# Side-chain changes in a minibinder against a Nocardiopsis DUF2087 protein

The target was a DUF2087 domain-containing protein from Nocardiopsis.

Target sequence: MPEERGPRELTEHERGEVLRTYMPQGRITAVPVRRPDRLVLLDQVARAFEPGVRYTGAEVNAVLCRFSADLVVLRRSLVDEGFMEQDRTHYWRCGGTVDL

Starting minibinder sequence: SNFFLKYAIYILMEEGYFKFYQLTKNLSIEDKKEALKLVQKEHKEFKAKYGESKDKEMRRKLDFLEDAIEELQNIIKELSQ

Structure prediction before any mutation:
């Protein structure tokens, strides 16, 4: 069953290709349909959120608007793919690549 | 059509927001306005029935409905300029 295909880590070159395709000059042109490509894009977006900070939905939208007008799909995808968590009032970063 | 829009709402509830977004992103502004009416109706009915539920799946479906409403309102506002 091909659905048992676990996520394969993309090489650094492959990640660069995704960002050049879907996020030229830092702005998202389309949200990728393929999940591995979408995860690369979401990881890049998640870097804009400071770990340890709680954001209201309006504050999340303010950060996201710099990347795309498609705020809601990005925000929902960040939560669904484990880059951010939410409660009824706030969002916070909980995953993704940490720059040291 | 109304049938396609009802299918998209079913997908929203059963598959999640990303698949709903993919199905609806290229709809005409008039179809987006109709989709908004239908999602708002579903949201009202679902919230009336499950709004106090502690079931994580029911809460998640409420989140998806609210996401869809926000997205459609944003897009319709932008396209109606």
């Amino acid at each position: 069953m091909p659905e048992e295909r676990g996520p394969r880590e993309l090489t650094e070159h492959e990640r660069g290709e995704v960002l050049r395709t879907y996020m030229p000059q830092g702005r998202i042109t389309a949200v990728p349909v393929r999940r591995p490509d979408r995860l690369v894009l979401l990881d890049q977006v998640a870097r804009a959120f400071e770990p340890g900070v709680r954001y209201t939905g309006a504050e999340v939208n303010a950060v996201l608007c710099r990347f795309s007008a498609d705020l809601v799909v990005l925000r929902r995808s960040l939560v669904d793919e484990g880059f951010m968590e939410q409660d009824r009032t706030h969002y916070w970063r909980c995953g993704g690549t940490v720059d040291l | 059509s109304n049938f396609f829009l009802k299918y998209a709402i079913y997908i929203l509830m059963e598959e999640g927001y990303f698949k709903f977004y993919q199905l609806t992103k290229n709809l005409s502004i008039e179809d987006k306005k109709e989709a908004l009416k239908l999602v708002q109706k579903e949201h009202k009915e679902f919230k009336a029935k499950y709004g106090e539920s502690k079931d994580k799946e029911m809460r998640r479906k409420l989140d998806f409905l609210e996401d869809a409403i926000e997205e459609l309102q944003n897009i319709i506002k932008e396209l109606s300029q």

Every structure and outcome described here came from computational prediction, and none was measured.

## 1. Candidate Q22S

The first change, Q22S, was predicted to weaken binding sharply. Gln22, in the binder's second helix, had only grazed target Val31 and Val33, yet with the shorter serine the binder could no longer be placed with confidence. Such light contacts did not explain so large a loss. The starting design remained the reference, meaning the best design so far and the one on which each new candidate was built.

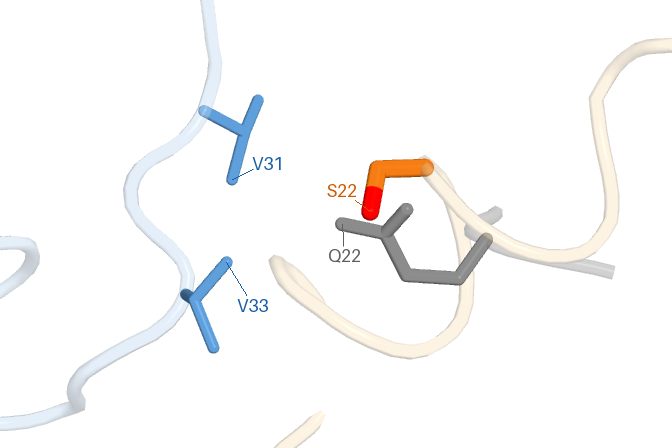
Q22S beside target Val31 and Val33, with the old side chain in gray, the new one in orange and target residues in blue. In every panel, a dashed line is a polar contact in that particular model; the text counts only contacts that most of the models share.

## 2. Candidate F18I

With F18I, predicted affinity decreased steeply. In the reference, Phe18 reached from binder helix 2 to target Val31, Val33, Arg38 and Val73, whereas the candidate had no reliable binding mode. Isoleucine is also hydrophobic, but it is shorter and branches near the backbone, so it probably could not cover this valine-rich patch as the flat ring had.

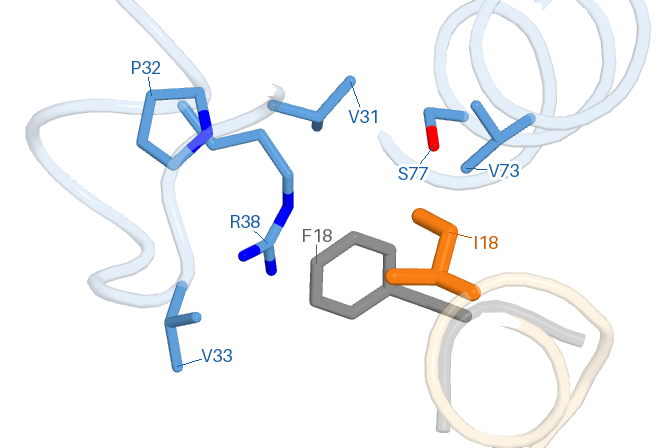
F18I overlaid on the reference pose, among target Val31, Val33, Arg38 and Val73.

## 3. Candidate F18L, Y21L, D67F, E70M

Together, F18L, Y21L, D67F and E70M were strongly disfavored by the calculation. Beside Phe18, binder Tyr21 had hydrogen-bonded to target Asp70 and rested against Val73. On helix 4, binder Asp67 had formed salt bridges with target Arg75 and Arg76, and binder Glu70 with Arg75. The nonpolar replacements could supply none of those polar interactions, a plausible reason why no dependable complex emerged, although no one change could be blamed.

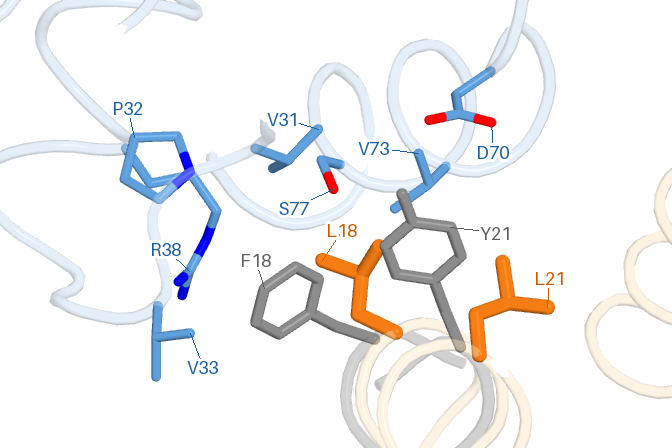
F18L and Y21L overlaid on the reference pose, near target Val31, Val33, Arg38, Asp70 and Val73.

## 4. Candidate D67E

On its own, D67E was predicted to impair binding severely. Binder Asp67 had lain against target Val72 and Arg76 while pairing with both Arg75 and Arg76. Glutamate kept the negative charge and added just one methylene group, but the binder's placement became uncertain. The likely lesson was that reach mattered as well as charge, with the shorter side chain holding its carboxylate where both arginines could use it.

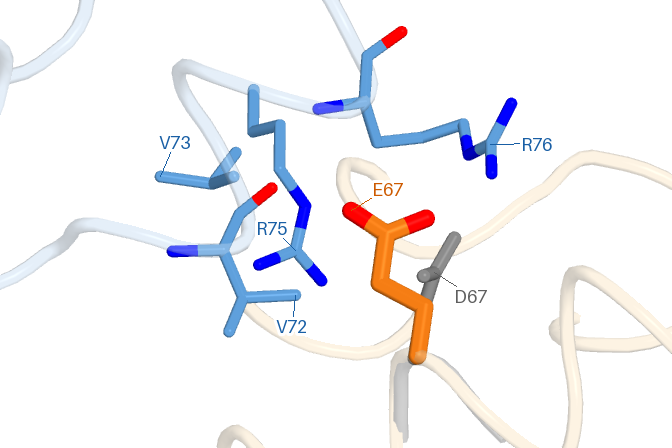
D67E overlaid on the reference pose, with target Val72, Val73, Arg75 and Arg76.

## 5. Candidate Y17R, F18M, F64L, D67N

The combination of Y17R, F18M, F64L and D67N was predicted to be highly deleterious. Target Arg76 had been in contact with binder Tyr17, Phe64 and Asp67, and Tyr17 had also covered target Val72 and Val73. The candidate, which gave no trustworthy pose, brought a positive charge toward that arginine and removed a negative one. Repulsion may have contributed, but so may the loss of the Phe18 ring.

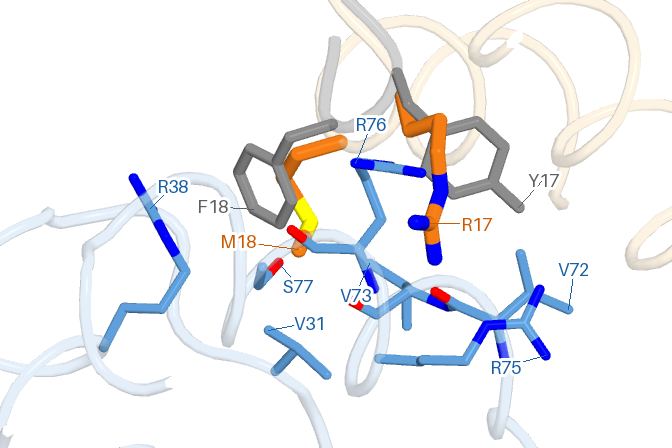
F18M and Y17R overlaid on the reference pose, near target Val31, Arg38, Val72, Val73 and Arg76.

## 6. Candidate F64N

A large decrease in predicted affinity followed F64N. Phe64, in binder helix 4, had leaned on target Arg76, and with asparagine there the calculation did not settle on a complex. Lost packing was one possible cause in this background. Another was asparagine's modest tendency to form helices, and the contacts could not distinguish between the two.

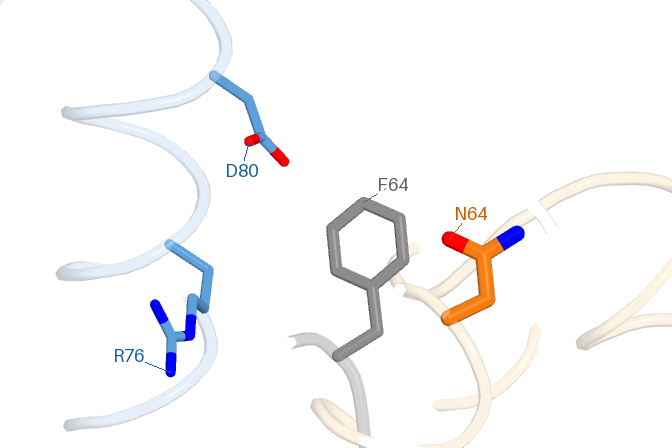
F64N beside target Arg76 and Asp80.

## 7. Candidate Y21L, F64L, D67E, E70R

Next came Y21L, F64L, D67E and E70R, which were predicted to weaken binding greatly. No convincing placement was found. The set included D67E, already costly alone, and removed the binder hydroxyl that had bonded to target Asp70, along with the ring that had touched Arg76. It also turned binder Glu70, a partner of target Arg75, into an arginine that might repel it.

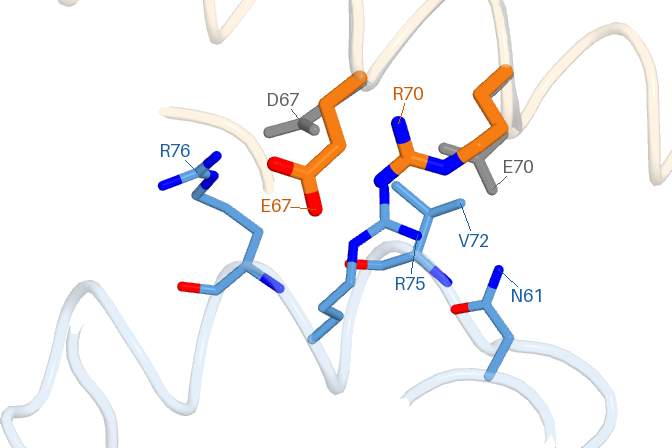
D67E and E70R overlaid on the reference pose, with target Asn61, Val72, Arg75 and Arg76.

## 8. Candidate R59W

The single change R59W was predicted to strengthen binding greatly. Arg59, in binder helix 4, had sat close to target Arg88, putting two positive charges side by side. Tryptophan made no persistent contact with the target in this model, so relief of repulsion was a more plausible explanation than new packing, though an indirect effect on the helix was also possible. This candidate became the reference.

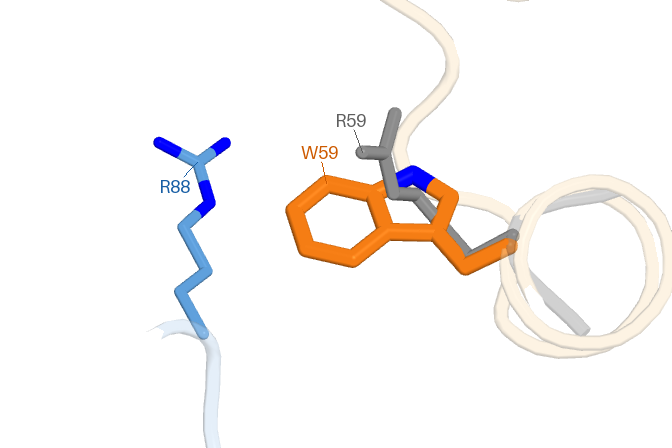
R59W beside target Arg88.

## 9. Candidate Y21I

Against the new reference, Y21I was heavily disfavored by the calculation. Binder Tyr21 had done two jobs, packing against target Asp70 and Val73 and hydrogen-bonding to that same aspartate. With isoleucine, the binding mode was left unresolved. A shorter, purely nonpolar side chain apparently could not replace a ring tipped with a hydroxyl.

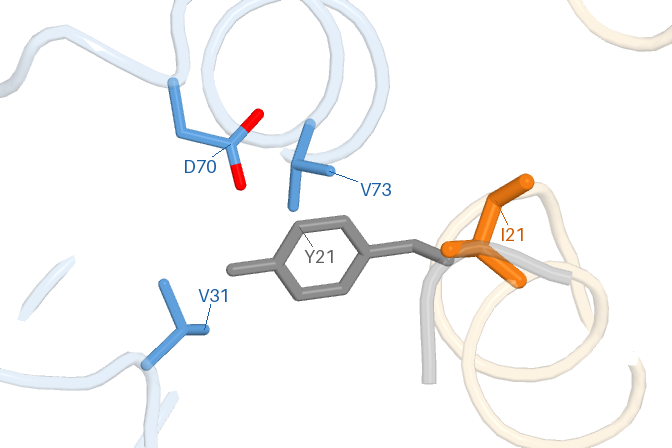
Y21I near target Val31, Asp70 and Val73.

## 10. Candidate F18V, Y21R

Predicted affinity decreased markedly with F18V and Y21R. This time the new contacts could be examined. Binder Arg21 formed a salt bridge with target Asp70 and still touched Val73, but Val18 met target Arg76 in place of the patch that Phe18 had covered.

Elsewhere, binder Asp63 gained a hydrogen bond to target Gln86, and binder Asp63 and Glu66 both paired with target Arg88. The pattern suggested a shifted binder, whose added salt bridges did not make up for the lost aromatic packing.

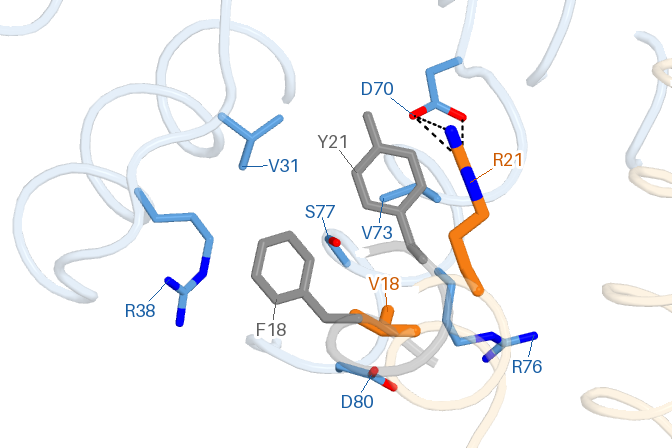
F18V and Y21R among target Val31, Arg38, Asp70, Val73 and Arg76.

## 11. Candidate F18W, D67I

Pairing F18W with D67I was predicted to be strongly deleterious. The binder had no well-defined position on the target. Tryptophan may have been too bulky for the site Phe18 had occupied, but isoleucine also removed the charge that had engaged target Arg75 and Arg76. The larger ring therefore could not be judged separately.

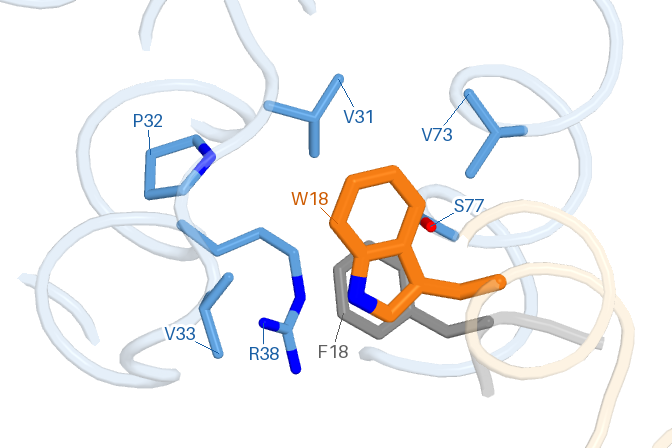
F18W overlaid on the reference pose, among target Val31, Val33, Arg38 and Val73.

## 12. Candidate Y17F, D63S

Together, Y17F and D63S were predicted to improve binding. In binder helix 2, Phe17 kept the tyrosine's contacts with target Val72, Val73 and Arg76, so the hydroxyl appeared dispensable. In helix 4, Asp63 had only brushed target Arg76 and Gln86, whereas Ser63 hydrogen-bonded to Arg76.

Either the new bond or a less polar ring beside the valines could have helped, and neither change was tried alone. Both were carried into the new reference, alongside Trp59.

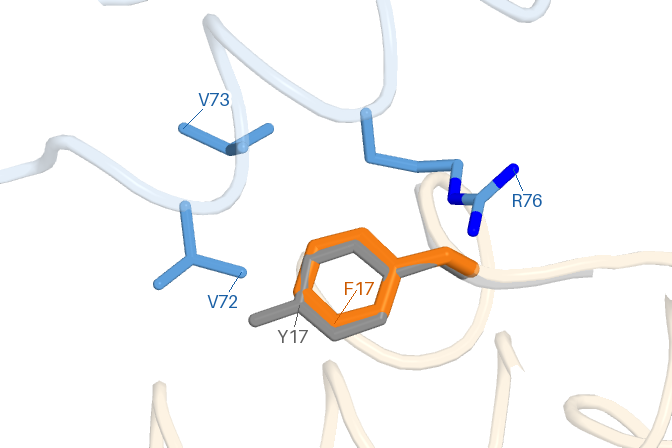
Y17F against target Val72, Val73 and Arg76.

## 13. Candidate E70N, E71K

The calculation strongly disfavored E70N with E71K. Both binder glutamates had touched target Val72, and Glu71 had been close to the like-charged target Asp70, so a lysine there might have offered an attraction. However, E70N removed the charge behind a salt bridge to target Arg75, and no reliable pose resulted. That loss may have outweighed any benefit, or the lysine may itself have fitted poorly.

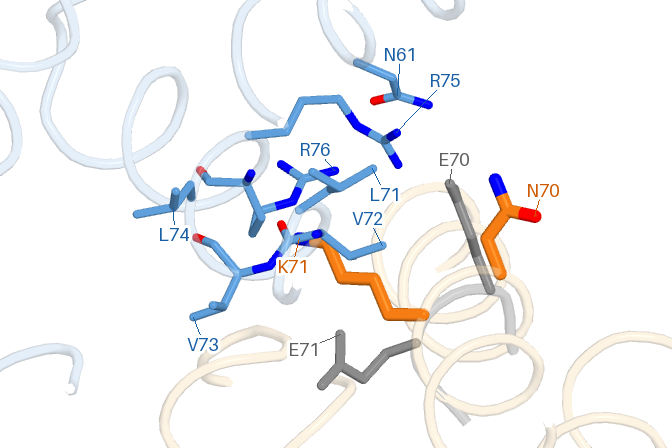
E70N and E71K overlaid on the reference pose, near target Asn61, Val72, Val73 and Arg75.

## 14. Candidate S63D, D67L, E70I, E71N

The changes S63D, D67L, E70I and E71N were predicted to impair binding severely. All lay in binder helix 4. They took away the serine that had bonded to target Arg76 and both acids that had formed salt bridges in the Arg75 and Arg76 region, leaving the complex poorly defined. Leucine and isoleucine might have suited target Val72, but presumably left its charged neighbors without adequate partners.

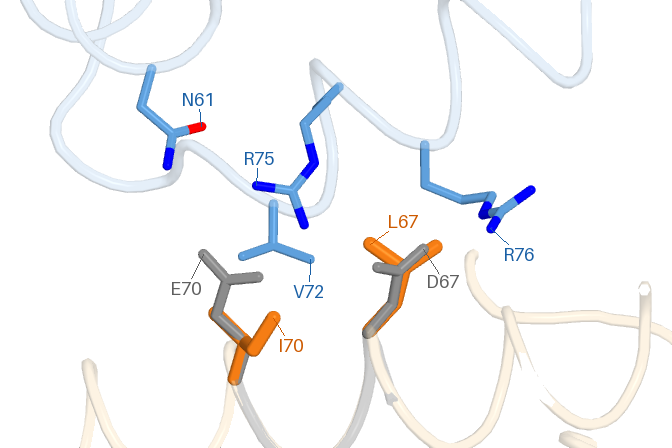
D67L and E70I overlaid on the reference pose, with target Asn61, Val72, Arg75 and Arg76.

## 15. Candidate Y21N, W59E, S63K, D67E

With Y21N, W59E, S63K and D67E, predicted affinity again decreased steeply. In the current reference, binder Trp59 rested against target Asp87 and Arg88. Glutamate might have paired with that arginine, but there was no credible pose in which to check. Binder Lys63 risked repelling target Arg76, and the candidate also gave up Tyr21 and repeated D67E, so several causes were possible.

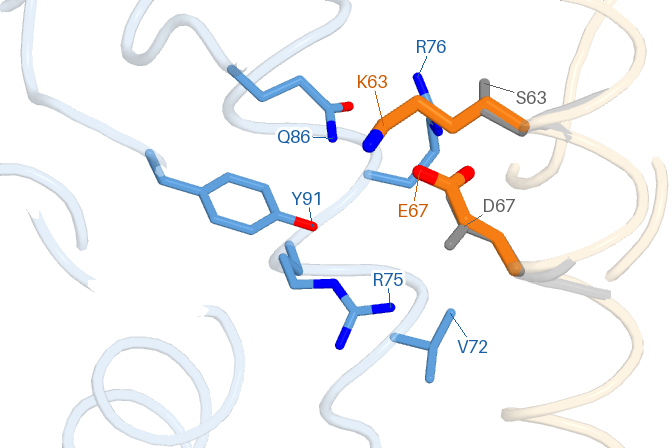
D67E and S63K overlaid on the reference pose, near target Val72, Arg75, Arg76 and Gln86.

## 16. Candidate F17W, D67L

Combining F17W and D67L was predicted to weaken binding by a wide margin. The binder could not be positioned reliably. Tryptophan may have crowded target Val72, Val73 and Arg76, where Phe17 had fitted, while leucine could not maintain the salt bridges of binder Asp67. Since even glutamate had fared badly at position 67, the loss of aspartate might have been enough.

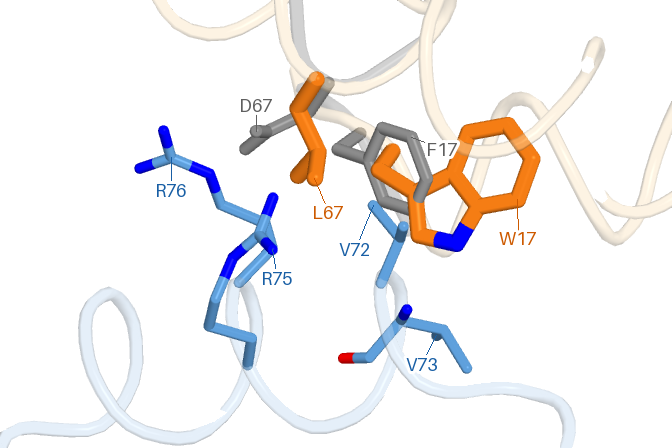
D67L and F17W overlaid on the reference pose, with target Val72, Val73, Arg75 and Arg76.

## 17. Candidate E14K, W59R, F64T, I75K

The set E14K, W59R, F64T and I75K was predicted to be beneficial, and it became the reference. In binder helix 4, Ile75 had made no lasting contact, whereas Lys75 formed a salt bridge with target Asp70. Binder Asp67 also regained its packing against target Arg76. Position 14, in helix 1, had no consistent target contact before or after.

The gain came even though Arg59 returned to the vicinity of target Arg88, and Thr64 only skimmed Arg76. Neither Trp59 nor Phe64 was therefore indispensable in this setting. The new salt bridge may have offset their loss, but no candidate isolated it.

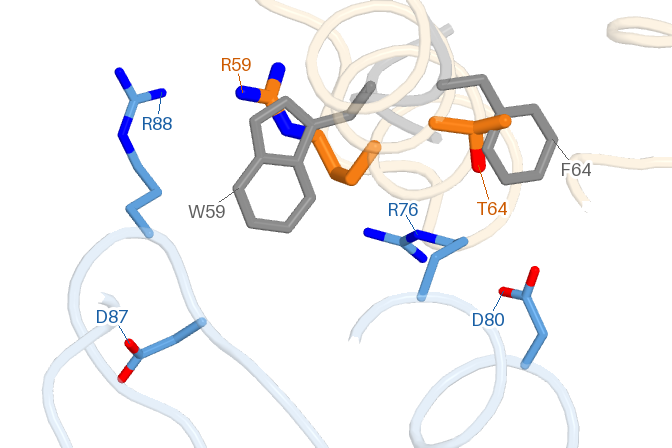
W59R and F64T near target Arg76, Asp80, Asp87 and Arg88.

## The resulting design and the target's preferences

Candidate 17 was the best overall, and the calculation favored it strongly over the start. It carried E14K, Y17F, D63S, F64T and I75K, with position 59 back at its original arginine, and its interface was predicted with confidence.

Final sequence: SNFFLKYAIYILMKEGFFKFYQLTKNLSIEDKKEALKLVQKEHKEFKAKYGESKDKEMRRKLSTLEDAIEELQNKIKELSQ

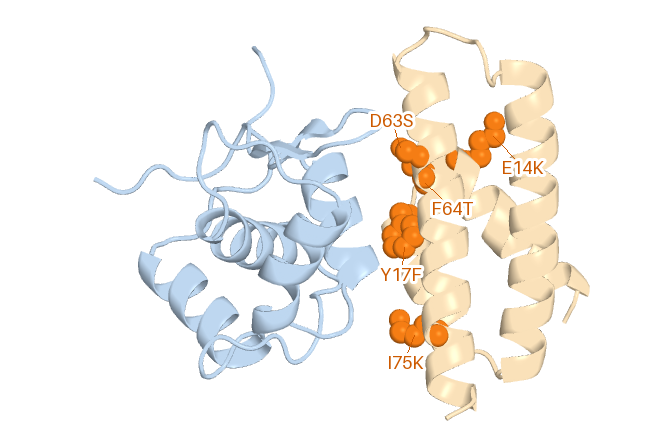
The whole final complex, with the target in pale blue, the binder in pale orange and side chains that differ from the start as orange spheres.

So what did this target want from a binder? On helix 2, the predictions favored aromatic rings over the target's valines: Phe18 against Val31, Val33, Val73 and the nearby Arg38, phenylalanine or tyrosine at position 17 against Val72 and Val73, and Tyr21 with its hydrogen bond to target Asp70. Binder Gln22 was preferred to serine, for reasons the contacts left unclear.

On helix 4, they favored well-placed partners for the target's charges, most clearly Asp67 for target Arg75 and Arg76. Binder Glu70 paired with target Arg75, binder Ser63 bonded to target Arg76, and binder Lys75 paired with target Asp70, although these three were only ever varied alongside other changes. At position 59, tryptophan beat arginine in the one direct comparison, but it was not tried in the final background.

The predictions argued against exchanging Phe18 or Tyr21 for aliphatic side chains, lengthening or neutralizing Asp67, and placing asparagine at position 64. Added polar contacts accompanied better predicted binding only when the rings of helix 2 and the central aspartate stayed in place.